# Shaping an antibody Fv against the toxin RelE

The target is the addiction module toxin RelE: MKYQVSLAPAVTKFLTKVTKQDRYRIIKGLLSLRQDPFLGKKLKGMFAGFYSIRVWPYRIIYDVRQKECLVFVIRIGSRKDVYRCRS

The starting Fv, numbered sequentially along each chain, is: VH: QVQLQQSGPRLVRPSQTLSLTCAISGDSVSSDSAAWSWIRQSPSRGLEWLGRTFYRNRWRDDYAVSVKSRITVNPDTSRNQFTLQLNSVTPEDTALYYCARLRSLLDDDDDDEEYWGQGTLVTVSS VL: QSALTQPASVSGSPGQSITISCTGTSSDVEGYGGVSWYQQHPDKAPKVLLYEVSERASGVSSRFSGSKSGNTASLTISGLQAEDQADYHCSSDVDLRRYVFGGGTKLTVL

None of these binders has been made or tested, so every structure and binding effect is a prediction.

## Along the target's loops and basic residues

Problem 1: After E to D at position 30 and D to S at position 95, both light-chain, how does predicted binding compare with the reference, initially the starting design?

Solution: It is comparable, so the reference stays. The shorter light-chain D30 keeps the salt bridge, packing and backbone hydrogen bond with target R25. Position 95 makes no lasting contact either way.

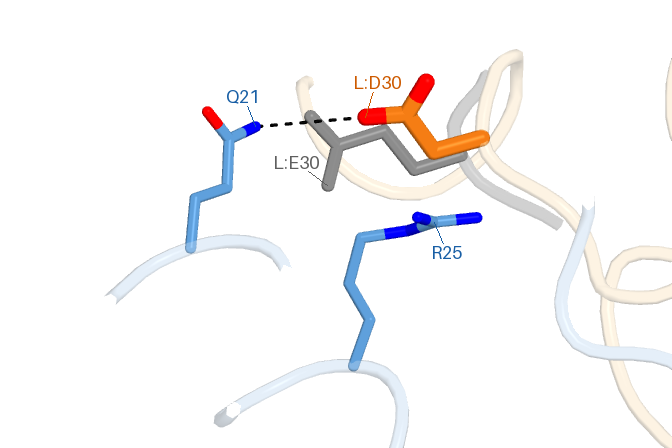
Light-chain E to D at position 30 beside target Q21 and R25, with the old side chain gray, the new orange and the target blue. These views use one predicted model apiece and draw its polar contacts as dashes; only those that persist from model to model count as bonds in the text.

Problem 2: Do heavy-chain N to L at position 57 and D to N at position 108 improve recognition?

Solution: No, predicted recognition is unaffected. Heavy-chain L57 rests on target F38 as asparagine does, while N108 only grazes target K41. Light-chain L96 leaves target S32.

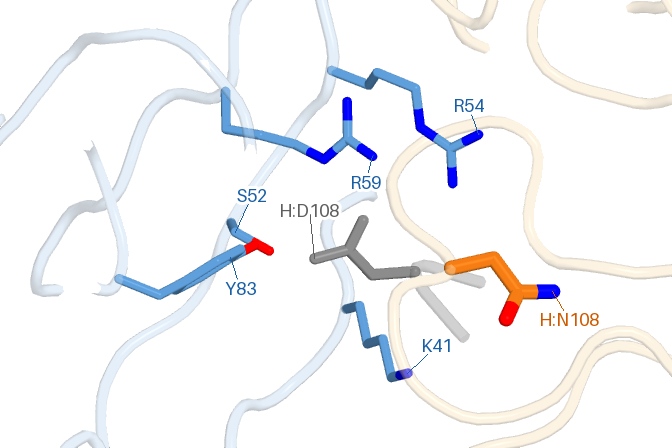
Heavy-chain D to N at position 108, with target K41, R54 and R59.

Problem 3: If we introduce heavy-chain D to W at position 108, should we expect improvement?

Solution: No, expect no meaningful change. Tryptophan trades packing on target K41 for a backbone hydrogen bond and lies against target R54 and R59. These contacts may offset losing an acid among basic residues.

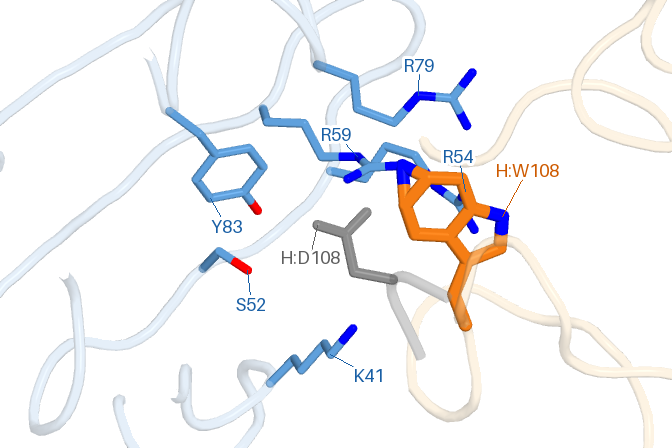
Heavy-chain D to W at position 108, with target K41, R54 and R59.

Problem 4: With heavy-chain L to F at position 105, does the binder hold on as well as before?

Solution: Yes, about as well in the prediction. The ring only brushes target R54, where leucine packs, and heavy-chain L106 leaves target L39. Neither contact seems decisive.

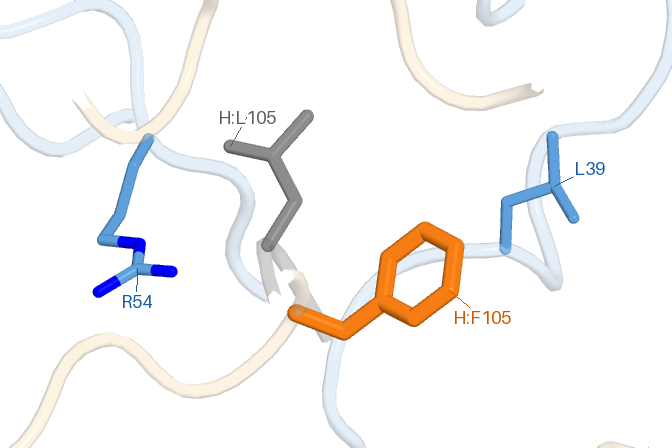
Heavy-chain L to F at position 105, with target L39 and R54.

Problem 5: In short, what is the expected effect of heavy-chain R to F at position 56?

Solution: It is expected to diminish binding greatly. The variant cannot be placed reliably on the target. Arginine only skims target F38 and G40, so its contacts do not explain so large a loss.

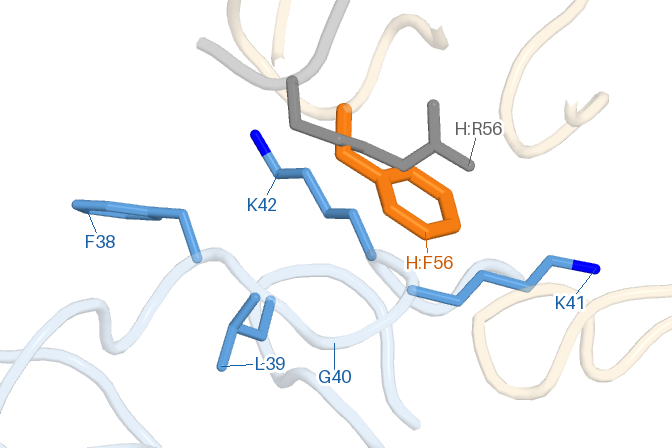
Heavy-chain R to F at position 56, with target F38, L39 and G40.

Problem 6: Do heavy-chain D to T at position 108 and light-chain R to L at position 97 weaken or strengthen the association?

Solution: They weaken the predicted association. Heavy-chain T108 makes only glancing contacts, light-chain position 97 loses target L39, and light-chain L96 slips off target S32 and I53. Heavy-chain R60 picks up target L39, apparently without compensating.

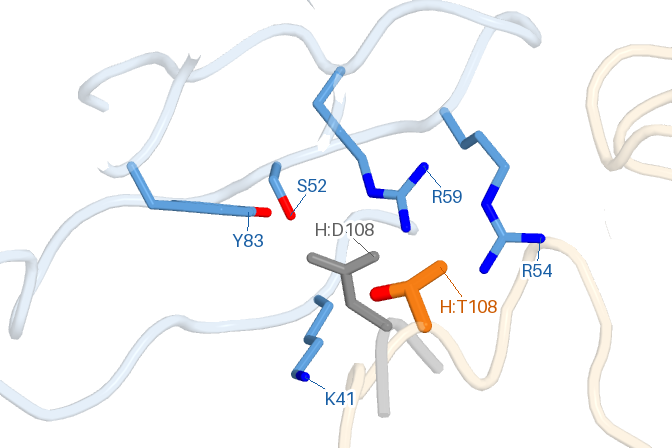
Heavy-chain D to T at position 108, with target K41, S52, R54 and R59.

Problem 7: Following heavy-chain R to E at position 60, how does the binder compare with the reference?

Solution: It is predicted to bind worse. The salt bridge to target D36 disappears, as expected when a base becomes an acid. Light-chain R97 takes over that pairing, but heavy-chain F54 and L106 lose target L39, and heavy-chain N57 loses target F38. The original bridge may steady this packing.

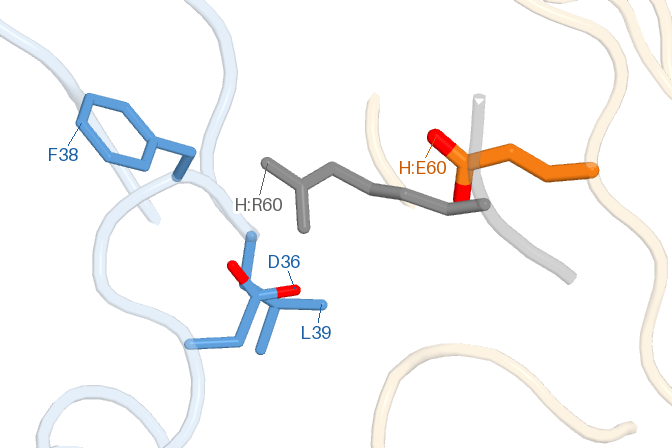
Heavy-chain R to E at position 60, with target D36, F38 and L39.

Problem 8: Does light-chain E to I at position 52 improve recognition?

Solution: No, predicted recognition worsens sharply, and no dependable binding arrangement emerges. Glutamate forms salt bridges with target R54 and R59, and meets target W56 through packing and a backbone hydrogen bond. Isoleucine cannot pair with arginines, which probably explains the decline.

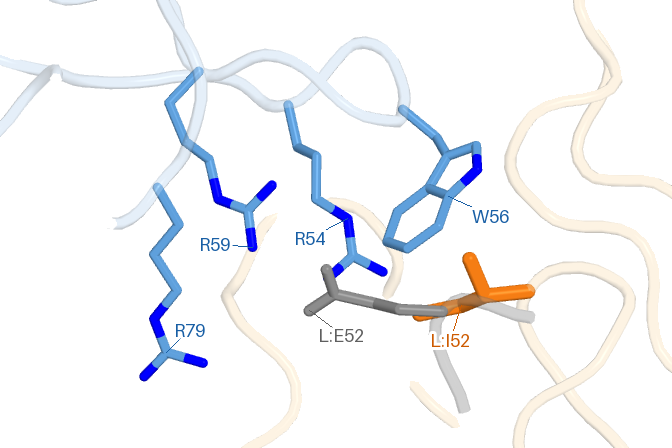
Light-chain E to I at position 52, with target R54, W56 and R59.

Problem 9: Should we expect improvement from heavy-chain D to Y at position 108 with light-chain E to T at position 30?

Solution: No, expect little change. Light-chain T30 lets go of target R25. Meanwhile, target K41 gains a backbone hydrogen bond with heavy-chain Y108 and a salt bridge with heavy-chain D110, perhaps balancing the loss.

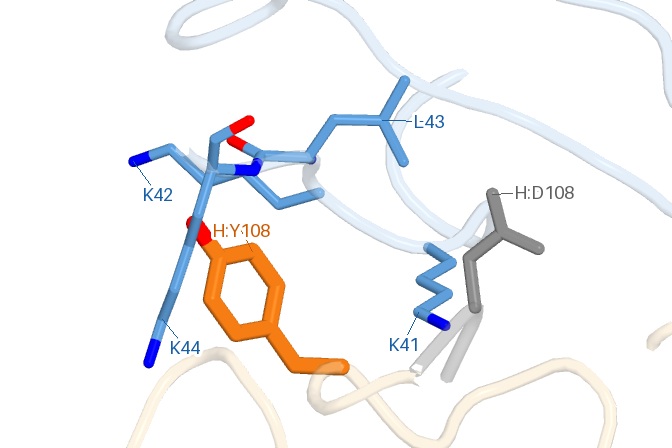
Heavy-chain D to Y at position 108 near target K41 and K42, with the old binder laid onto the new pose.

Problem 10: With heavy-chain N to I at position 57 and light-chain E to D at position 55, does the binder hold on as well?

Solution: Yes, its predicted hold is about the same. Heavy-chain I57 still sits against target F38. Light-chain D55 adds a salt bridge with target R79, showing that an extra charge pair need not bring a net gain.

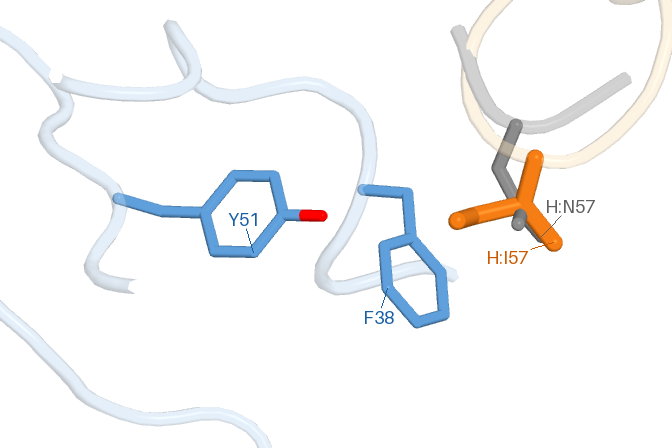
Heavy-chain N to I at position 57, with target F38 and Y51.

Problem 11: Briefly, what should heavy-chain D to L at position 108 and light-chain R to L at position 97 do to binding?

Solution: They are expected to diminish it greatly, so the starting design remains the reference. The variant has no trustworthy pose to inspect. The original side chains rest on target K41 and L39, respectively. Light-chain L97 also appears in trial 6, making it a suspect, though neither trial isolates it.

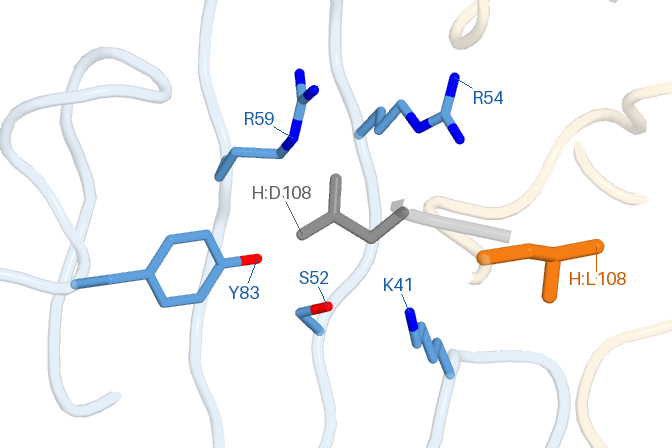
Heavy-chain D to L at position 108 near target K41 and R54, with the variant laid onto the earlier design's pose.

## Around the target's helix and neighboring strand

Problem 12: Does light-chain Y to F at position 32 weaken or strengthen the association?

Solution: It strengthens the predicted association, and this variant becomes the reference. Light-chain F32 keeps the packing on target G29 and V55 and the backbone-to-backbone hydrogen bond with target W56, and adds packing on target K28. Elsewhere, heavy-chain D108 stops packing on target K41. Dropping the hydroxyl plausibly suits a largely nonpolar site.

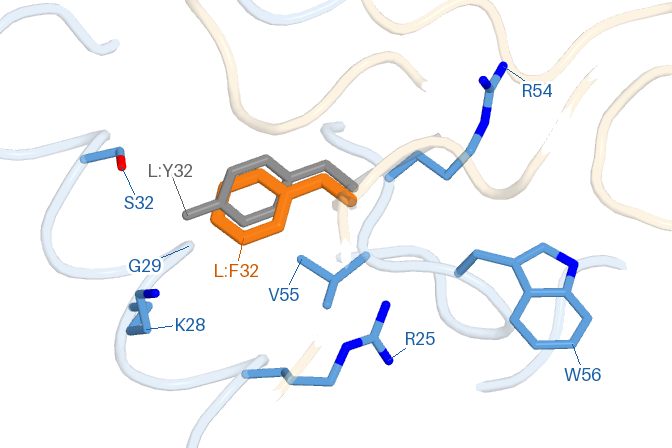
Light-chain Y to F at position 32, with target K28, G29, V55 and W56.

Problem 13: Following light-chain F to H at position 32, how does binding compare with the new reference?

Solution: It is predicted to be worse. Histidine retains the contacts with target V55 and W56 but loses target K28 and G29. A smaller, more polar ring seems a poorer match for the helix surface.

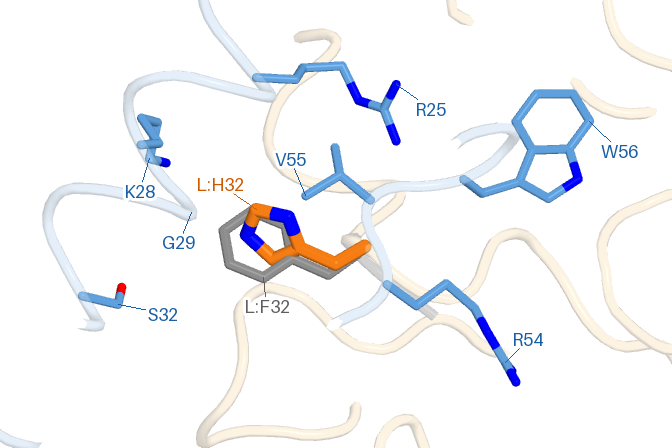
Light-chain F to H at position 32, with target K28, G29, V55 and W56.

Problem 14: Do heavy-chain N to Y at position 57 and L to Q at position 106 improve recognition?

Solution: No, modelled recognition is essentially unchanged. Heavy-chain Y57 keeps target F38 and adds packing and a hydrogen bond with target Q66. Heavy-chain Q106 exchanges target L39, G40 and I53 for K41, while heavy-chain D107 loses its backbone hydrogen bond with target R54. Gains and losses may cancel.

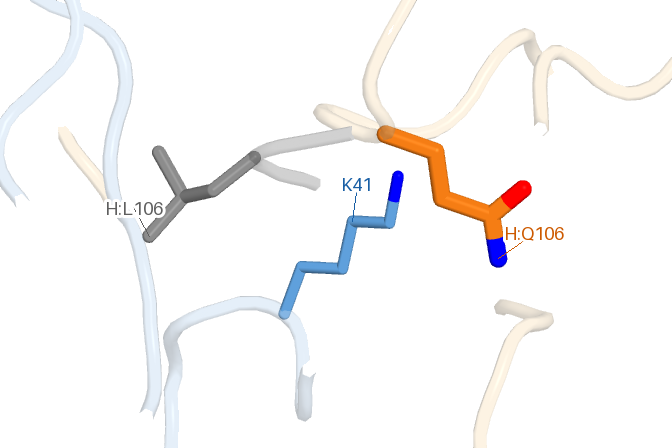
Heavy-chain L to Q at position 106 near target K41, with the old binder laid onto the new pose.

Problem 15: If we introduce heavy-chain F to I at position 54 and light-chain F to A at position 32, should the binder improve?

Solution: No, expect a decline. Heavy-chain I54 loses target L39. Light-chain A32 keeps its backbone bond with target W56, but its methyl group does not pack on target K28, G29 or V55. Both sites lose nonpolar contact, so either replacement could be responsible.

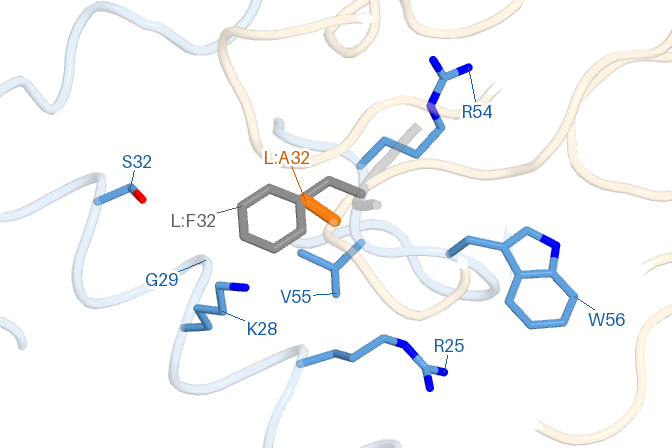
Light-chain F to A at position 32, with target K28, G29, V55 and W56.

## Across the light-chain loops and heavy-chain CDR3

Problem 16: With light-chain G to F at position 34 and V to M at position 53, does the binder hold on as well?

Solution: No, it is predicted to hold on less well. Light-chain F34 reaches target R54, and M53 stays against target W56. However, light-chain E52 loses its backbone hydrogen bond with that tryptophan, and light-chain F32 loses target K28. The added bulk may displace these neighbors.

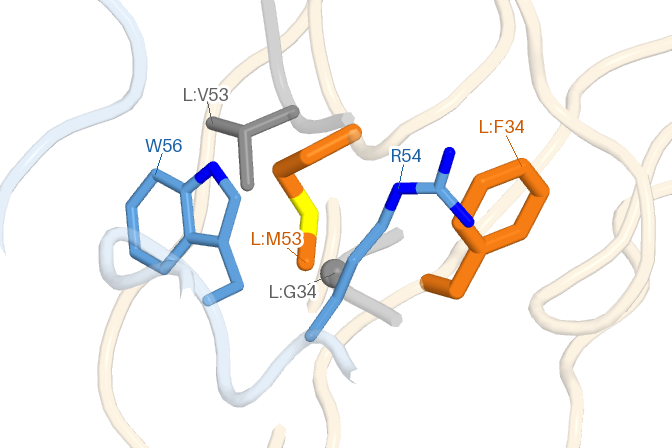
Light-chain G to F at position 34 and V to M at position 53, with target R54 and W56.

Problem 17: What is the expected effect of light-chain E to D at position 30 and L to F at position 96?

Solution: They are expected to enhance binding, and both enter the reference. Where glutamate now only grazes target R25, light-chain D30 packs against it, makes a backbone hydrogen bond with it, and hydrogen-bonds to target Q21. Light-chain F96 covers target S32, L39 and I53 as leucine does, perhaps more fully.

Target K41 also gains salt bridges with heavy-chain D32 and D108 and a hydrogen bond with heavy-chain S33, as D108 leaves target R59 and Y83. The neutral result with light-chain D30 in trial 1 points toward F96, but the backgrounds differ, so the credit stays shared.

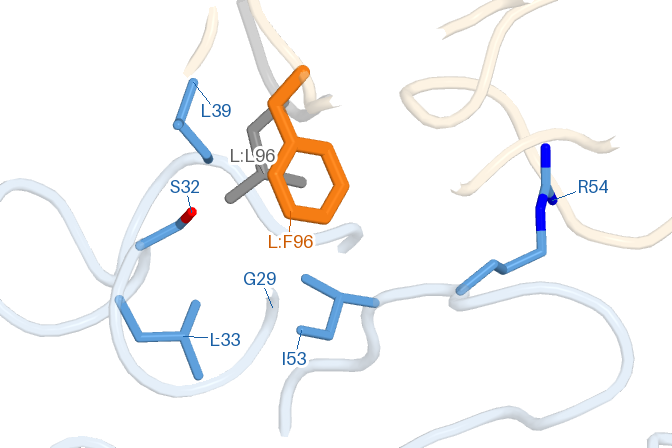
Light-chain L to F at position 96, with target S32, L39 and I53.

Problem 18: Do heavy-chain D to S at position 107 and light-chain F to I at position 32 weaken or strengthen the association?

Solution: They strengthen the predicted association, and both are kept. Heavy-chain S107 preserves the backbone hydrogen bond with target R54, which needs no charge. Light-chain I32 gives up target G29 but retains K28, V55 and W56, suggesting that a ring is optional. Target R54 gains a backbone hydrogen bond with heavy-chain L105, while losing one with heavy-chain D108 and a salt bridge with heavy-chain D109. These mixed shifts do not clearly explain the gain or single out either replacement.

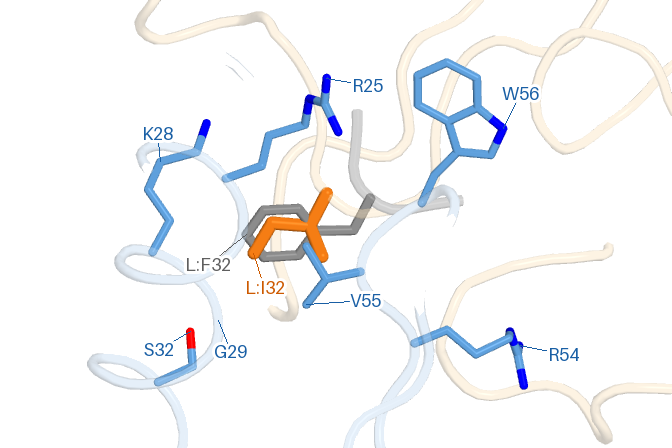
Light-chain F to I at position 32, with target K28, V55 and W56.

## What RelE asks of a binder

The best design overall comes from trial 18: VH: QVQLQQSGPRLVRPSQTLSLTCAISGDSVSSDSAAWSWIRQSPSRGLEWLGRTFYRNRWRDDYAVSVKSRITVNPDTSRNQFTLQLNSVTPEDTALYYCARLRSLLSDDDDDEEYWGQGTLVTVSS VL: QSALTQPASVSGSPGQSITISCTGTSSDVDGIGGVSWYQQHPDKAPKVLLYEVSERASGVSSRFSGSKSGNTASLTISGLQAEDQADYHCSSDVDFRRYVFGGGTKLTVL

It carries heavy-chain S107 and light-chain D30, I32 and F96, and is predicted to bind far better than the starting design.

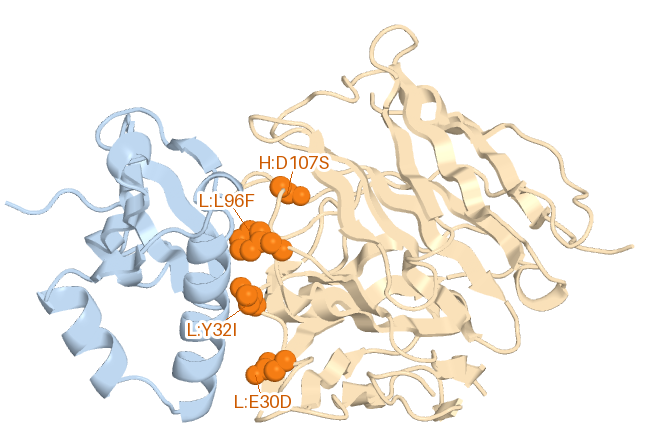
The final complex, with the target pale blue, the binder pale orange and side chains that differ from the start as orange spheres.

The predictions favor sizeable nonpolar side chains at two light-chain sites. Position 32, against target K28 and V55, does best in designs with phenylalanine or isoleucine, and less well with tyrosine, histidine or alanine. Position 96 covers target S32, L39 and I53, with phenylalanine in the best design.

They also favor matched charges: light-chain E52 facing target R54 and R59, and heavy-chain R60 facing target D36. Light-chain D30 fits beside target Q21 and R25, although its separate contribution is unresolved. Heavy-chain position 57 accepts varied side chains, and position 108 tolerates asparagine, tryptophan or tyrosine without evident gain.

The predictions argue against removing the charge at light-chain 52, reversing it at heavy-chain 60, or trading heavy-chain R56 for phenylalanine. On the weaker evidence of paired replacements, they also discourage leucine at light-chain 97 and enlarging light-chain 34 and 53 together.